Nanobody design against a Burkholderiales Cro/Cl family transcriptional regulator

Target sequence (possibly a single domain of the regulator): MTNKTANQFIDAFGGTTAVARLLNIKAPSVHGWRGESRTVYDIPEDKLIRLAPMAEARGIATRKELRPDDWHLIWPELAPQEAPIPVETTPPCAHHIER

Starting nanobody, numbered sequentially along the chain: EVQLVESGGGLVQPGGSLTLSCAASGFTISDSMMAWYRQAPGKKRELVAYISHDGKERYMKSVKGRFTISRDNAKNSVYLQMNSLRAEDTAVYYCAALHKQRFTLYWGQGTLVTVSS

A model of the two together, with the target as the first chain:
């Protein structure tokens, strides 16, 4: 998670107009996400997901910070990958999920 | 060994329905987020739906209202009910599991769904 407010996040992109341009939406919509007590998580989820890779590339916030519960599912390229182990290959030490 | 095995794919007419199943072995899905992805020829693999360990469901916009994900922890299985199928739903569908504590994705081998007249 991140402690950034919605205002801090939007301002880091260059402000309301800049974010509206990035998302191809109207500036009053972005302005509506701002507020003294609003967090980054009060930004509409689909918009936050679209901004997240750009936020990370610009050092504003990571995709993990913005979507701590599901970032690996939304961006599976960021997760360690495990393929099913082929049957009857070299007998490796069989690692399994421990109880 | 960890395995995810998808089944239920096939040929279906537009407007038809299919149910995909994913059976997990080598781990218990109860602590995992379970997901369905799909990949059409020449396209990037895309997230279709997921379901959290406590049953919270999420769908991508293109399938919302038509697809339903579910899990049965007792059978160690996850399902995707696909209704009102369209030609653009044609793809190989993959089951995936995200282990809650290790954040490691496990992938199945895929099942082909073809929506065609």
């Amino acid at each position: 998670m991140t402690n950034k407010t919605a205002n801090q996040f939007i301002d880091a992109f260059g402000g309301t107009t800049a974010v509206a341009r990035l998302l191809n939406i109207k500036a009053p919509s972005v302005h509506g996400w701002r507020g003294e007590s609003r967090t980054v998580y009060d930004i509409p989820e689909d918009k936050l997901i679209r901004l997240a890779p750009m936020a990370e590339a610009r050092g504003i916030a990571t995709r993990k910070e913005l979507r701590p519960d599901d970032w690996h599912l939304i961006w599976p390229e960021l997760a360690p990958q495990e393929a099913p182990i082929p049957v009857e290959t070299t007998p490796p030490c069989a690692h399994h999920i421990e109880r | 060994e960890v395995q995810l095995v998808e089944s239920g794919g096939g040929l279906v007419q537009p407007g038809g329905s299919l149910t995909l199943s994913c059976a997990a072995s080598g781990f218990t899905i109860s602590d995992s987020m379970m997901a369905w992805y799909r990949q059409a020829p020449g396209k990037k693999r895309e997230l279709v739906a997921y379901i959290s360990h406590d049953g919270k469901e999420r769908y991508m916009k293109s399938v919302k209202g038509r697809f339903t994900i579910s899990r049965d922890n007792a059978k160690n299985s996850v399902y995707l009910q696909m209704n009102s199928l369209r030609a653009e739903d044609t793809a190989v569908y993959y089951c995936a599991a995200l282990h809650k504590q290790r954040f490691t994705l496990y992938w199945g081998q895929g099942t082909l769904v073809t929506v065609s007249s």

All structures described here, and all gains, losses and neutral effects, were computational estimates rather than measurements.

1. With Y50G and R58Q, the binder was expected to bind far less tightly than the starting design. In CDR2, Y50 had hydrogen-bonded to target D70 and rested against D70 and L73, while binder R58 had formed a salt bridge with target E45. No reliable complex emerged, plausibly because both the ring and the charge were gone.

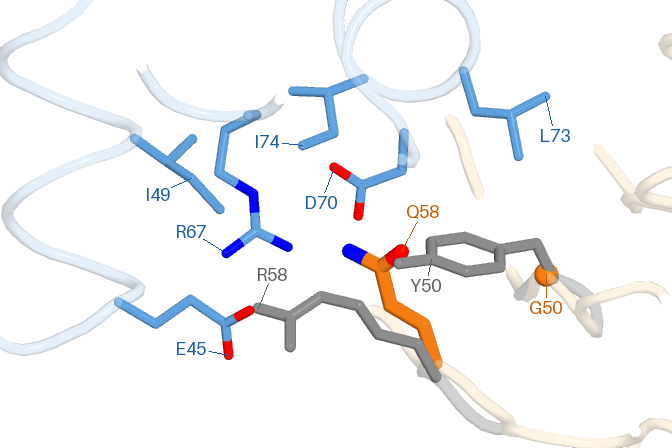
Y50G and R58Q overlaid on the earlier pose near target E45, R67, D70 and L73, with old side chains gray, new ones orange and target residues blue. Dashes in these pictures mark polar contacts in a single prediction; some don't hold up in repeat predictions, and the text doesn't count them.

2. Once M33H was introduced, the predicted interaction weakened greatly. This CDR1 methionine had lain against target L73, and a rigid, polar imidazole may be a poor partner for that leucine. The variant could not be placed with confidence.

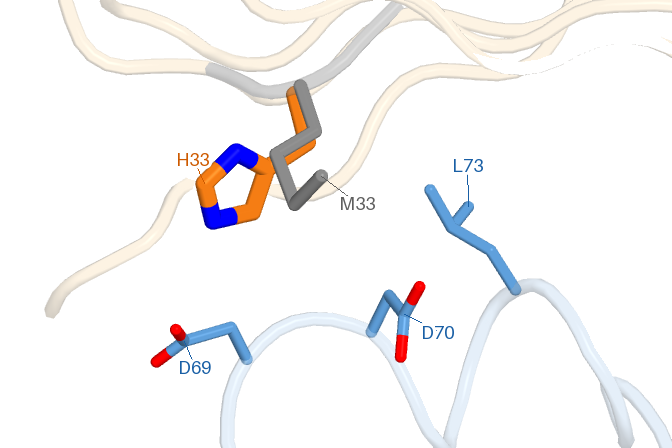
M33H overlaid on the earlier pose beside target D69, D70 and L73.

3. For T104R, the computed verdict was strongly destabilizing for binding. T104 in CDR3 had contacted target E82. Despite the prospect of a salt bridge, the variant had no dependable pose, perhaps because the long arginine was hard to accommodate.

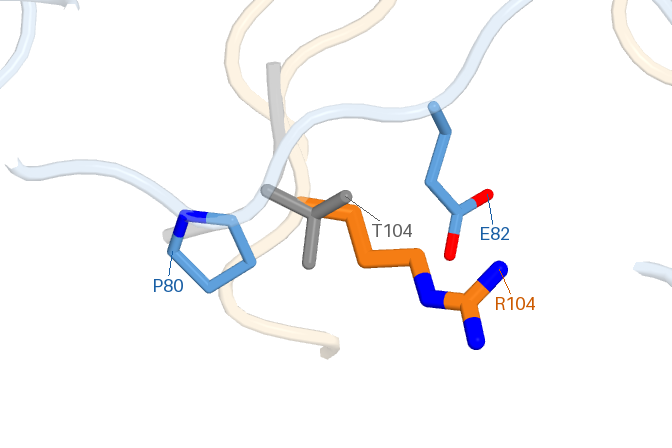
T104R overlaid on the earlier pose near target P80 and E82.

4. L105E made predicted binding deteriorate sharply. L105 in CDR3 had packed against target P76 and A79, with backbone hydrogen bonds to the backbone of P80 and E82. The new arrangement was uncertain, but a carboxylate probably suited this nonpolar patch badly.

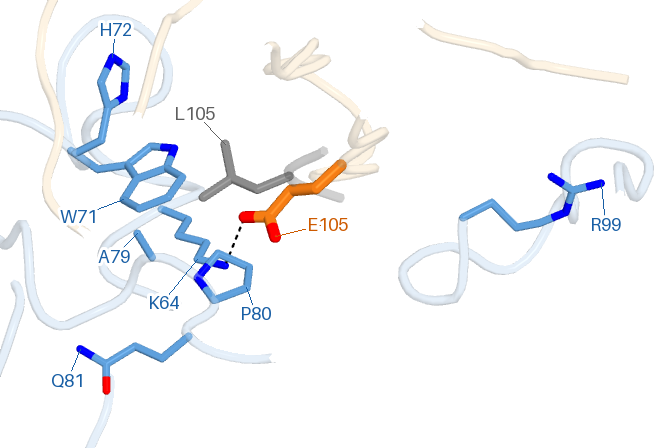
L105E with target residues including W71, H72, A79, P80 and Q81.

5. The variant combining M33H and H99S was predicted to lose affinity. It again replaced the methionine against target L73, while binder H99 had made no lasting contact. The loss was milder than with M33H alone, but there was no trustworthy structure to explain why.

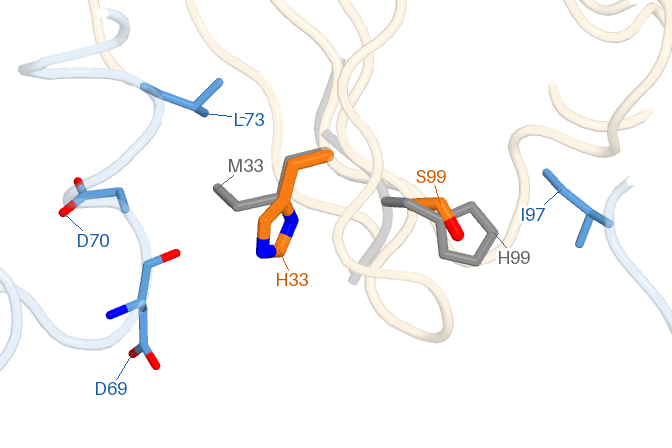
M33H and H99S overlaid on the earlier pose with target D69, D70, L73 and I97.

6. L98Y seemed about neutral for predicted binding and was not kept. The CDR3 leucine had touched target H72 and L73, whereas the tyrosine, in a shifted pose, retained only H72. Contact with L73 from this position was apparently dispensable.

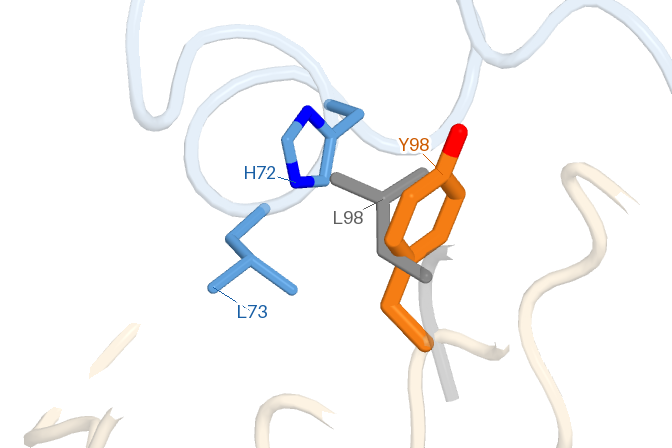
L98Y beside target H72 and L73.

7. With G26L, A35F and T104K, the binder was expected to bind much less tightly. G26 had lacked a steady partner, A35 had grazed target L73, and T104 had met target E82. Phenylalanine may have crowded the interface, and lysine recalled T104R, but the pose was unresolved and the effects inseparable.

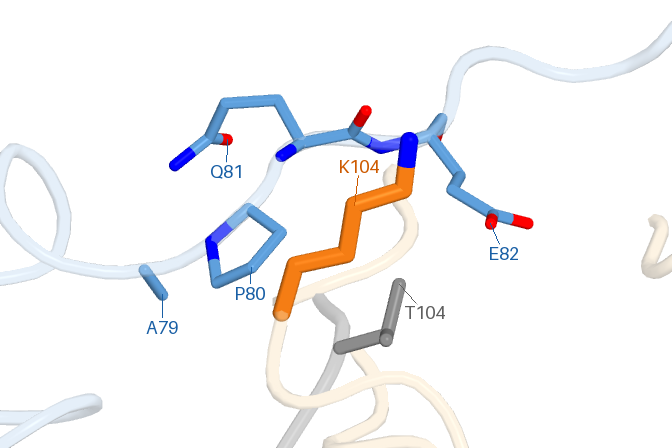
T104K overlaid on the earlier pose along target A79 to E82.

8. Once R58G and F103E were introduced, the modelled interaction weakened. Glycine could not preserve the salt bridge to target E45, and glutamate replaced a CDR3 ring that had leaned on target H72. No confident placement was found, and this variant alone could not apportion the loss.

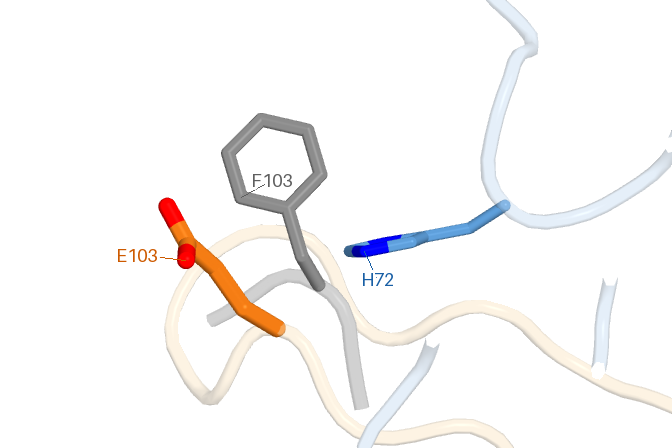
F103E overlaid on the earlier pose beside target H72.

9. The computed verdict on Y106K was strongly destabilizing for binding. The CDR3 tyrosine had rested against target E82, and the lysine variant gave no reliable complex. The ring's broad surface may have mattered more than a complementary charge.

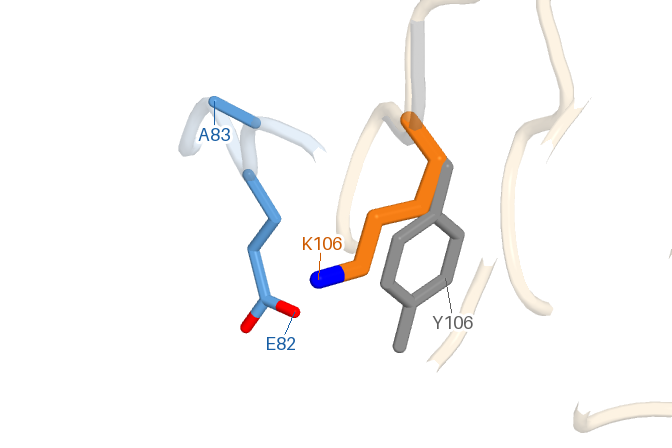
Y106K overlaid on the earlier pose near target E82 and A83.

10. F103E alone improved predicted binding over the start, and this variant became the working design. The pose shifted, with glutamate still against target H72. A polar partner may suit that histidine, although no new hydrogen bond or salt bridge appeared. The result pointed to R58G as the liability in variant 8.

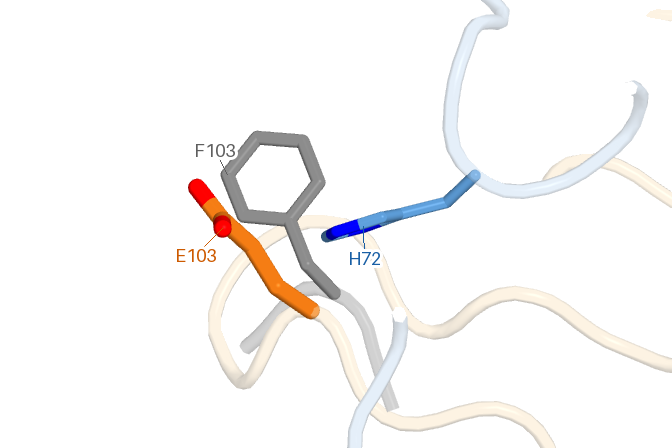
F103E beside target H72, with the old binder overlaid on the new pose.

11. The variant adding S52T, L98Y and K100L was predicted to gain affinity, and all three were carried forward. Positions 52 and 100 had no steady contacts before or after, and Y98 kept target H72 but gave up L73. As the pose shifted, binder M33, A35 and T104 gained packing against target D70, L73 and Q81, respectively. This reseating may explain the gain, which could not be assigned to one substitution.

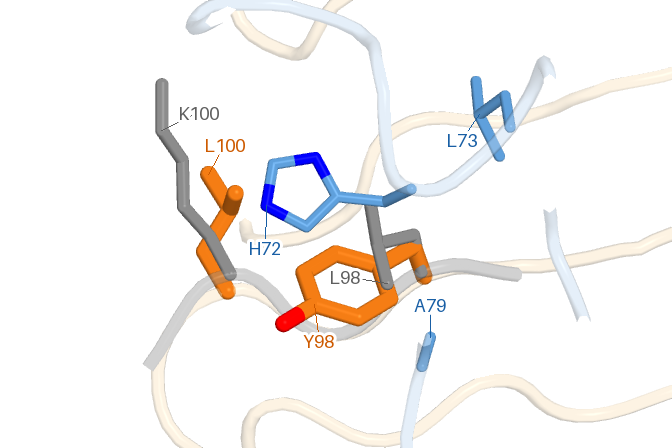
L98Y and K100L with target H72, L73 and A79.

12. A35Y, Y98W and E103L, placed in the working design, seemed highly unfavorable to predicted binding. A35 had sat against target L73 and Y98 against target H72, while E103 by now only brushed target P80. The variant could not be positioned reliably. As in variant 7, an aromatic residue at position 35 may have been too large, though it was never tested alone.

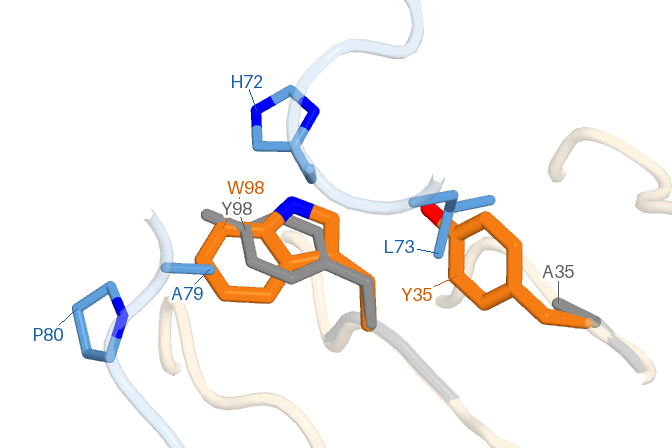
Y98W and A35Y overlaid on the earlier pose near target H72, L73, A79 and P80.

13. With L105Q, the binder was expected to bind less tightly. Glutamine kept the backbone hydrogen bonds to target P80 and E82 and the contact with Q81, but lost P76. Binder T104 gained contact with target E82, evidently without compensating. Together with L105E, this suggested that nonpolar packing on the proline mattered.

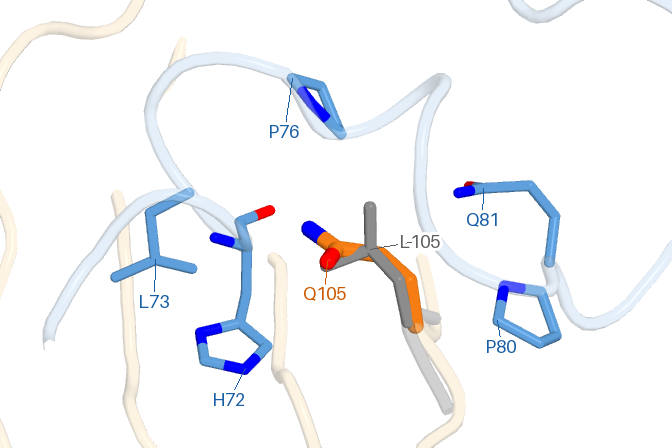
L105Q among target H72, L73, P76, P80 and Q81.

14. Once R58Y and T104A were introduced, the computed interaction weakened. In a shifted pose, tyrosine only skimmed target E45 and I49, and binder position 104 exchanged target Q81 for E82. Loss of the salt bridge to E45 was a likely cause, although the alanine may have contributed.

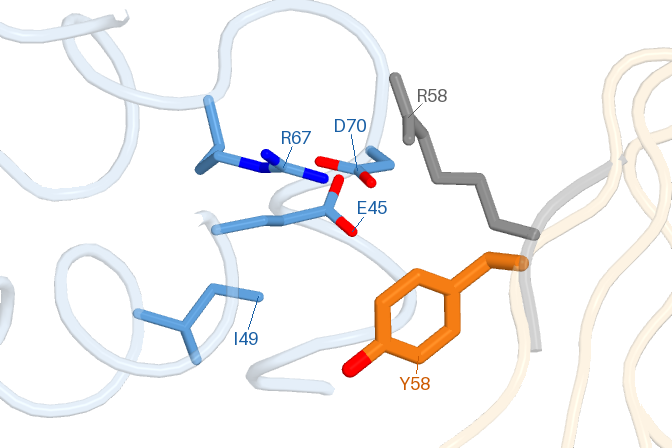
R58Y near target E45, I49, R67 and D70.

15. For R58K, Y98F and E103G, the predicted verdict was destabilizing for binding. K58 kept the salt bridge to target E45 and stayed near the like-charged target R67, F98 still met target H72, and G103 still grazed target P80. The pose shifted, and binder M33 traded target D70 for H72. These largely preserved contacts did not explain the loss.

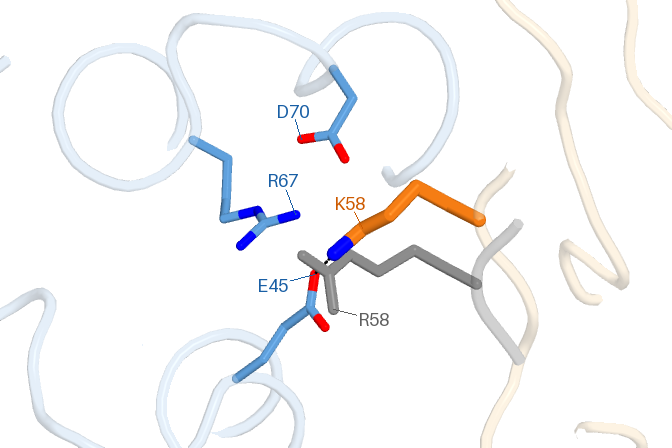
R58K near target E45, R67 and D70.

16. M33R, Y50F and R58Y made predicted binding deteriorate greatly versus the working design. The binder took a different pose, without the Y50 hydrogen bond to target D70 or the R58 salt bridge to target E45. R33 instead hydrogen-bonded to the target backbone at L73 and I74, F50 lay against target L73, P76 and P84, and Y58 reached target P84 and P86. The new contacts apparently could not replace the CDR2 polar pairings.

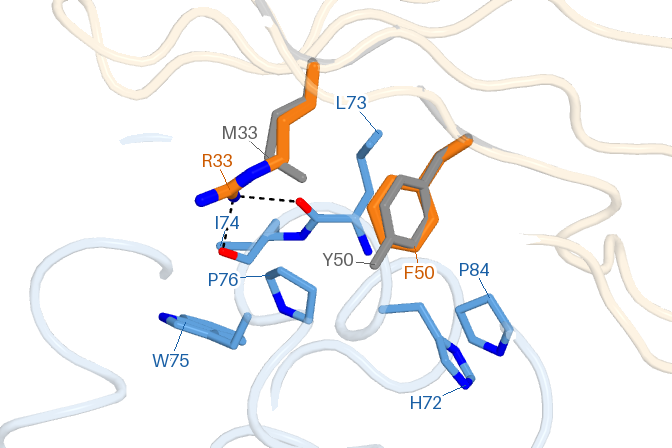
M33R and Y50F near target L73, I74, P76 and P84, with the old binder overlaid on the new pose.

17. The variant with M33S and E57I was predicted to gain affinity and became the working design. Serine kept target L73 but released D70, and position 57 had no steady contact in either form. The pose shifted, so that binder T104 gained target E82, binder A35 and L47 lost target L73, and binder K56 approached the like-charged target R67. These changes offered no clear reason for the gain.

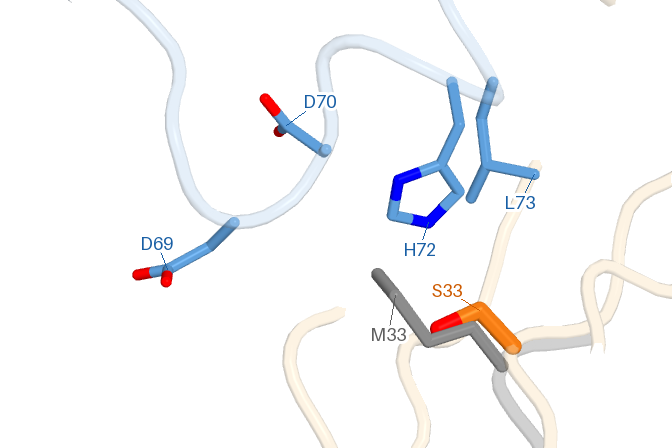
M33S near target D69, D70, H72 and L73.

18. L105F with Y106V seemed unfavorable to predicted binding, and neither was kept. F105 preserved the leucine's contacts and added target H72, L73 and A79, but V106 scarcely reached target E82. In the shifted pose, binder R58 lost its packing against target E45, binder T104 exchanged target Q81 for P80, and binder K61 neared the like-charged target K47. Either the bulkier residue at 105 or the missing ring at 106 could have been responsible.

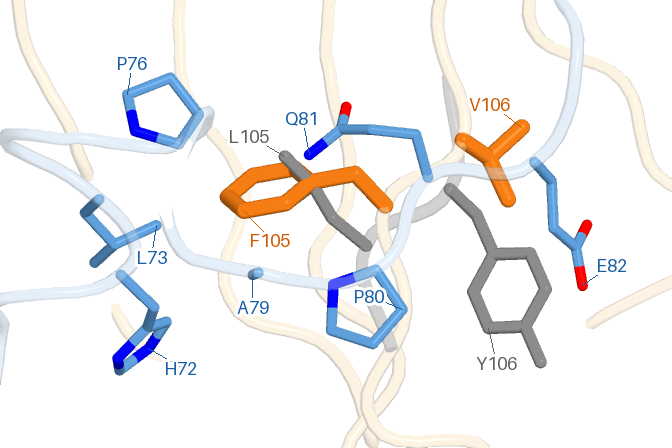
L105F and Y106V with target H72, L73, P76 and A79 to E82.

The best design overall was variant 17, which carried M33S, S52T, E57I, L98Y, K100L and F103E. It was predicted to bind far better than the start, and its interface was modelled with confidence.

Final sequence: EVQLVESGGGLVQPGGSLTLSCAASGFTISDSSMAWYRQAPGKKRELVAYITHDGKIRYMKSVKGRFTISRDNAKNSVYLQMNSLRAEDTAVYYCAAYHLQRETLYWGQGTLVTVSS

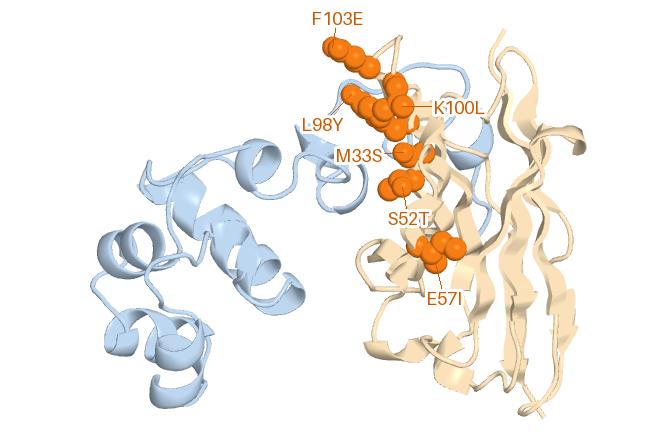
The final complex, with the target pale blue, the binder pale orange and side chains that differ from the start as orange spheres.

The predictions favored a binder that covered target H72, L73 and P76 and made polar contacts on either side. In CDR2, that meant tyrosine at 50 for target D70 and L73, and arginine at 58 for target E45, although both were only changed alongside other positions. In CDR3, it meant leucine at 105, packing against target P76 and Q81 and pairing with the backbone of P80 and E82. Flanking it, a compact threonine at 104 and an aromatic tyrosine at 106 lay along the same target loop. The binder's framework also took part, with Y37 hydrogen-bonding to the backbone of target L73, W107 to target Q81, and R45 touching target V87.

Elsewhere in the binder, the predictions preferred glutamate to phenylalanine at 103, and accepted methionine or serine at 33 and leucine or tyrosine at 98. They disfavored histidine at 33, polar or acidic residues at 105, and long basic residues at 104 or 106, despite the nearby target E82. Combinations that put an aromatic residue at 35 or replaced Y50 or R58 were also consistently predicted to bind less well.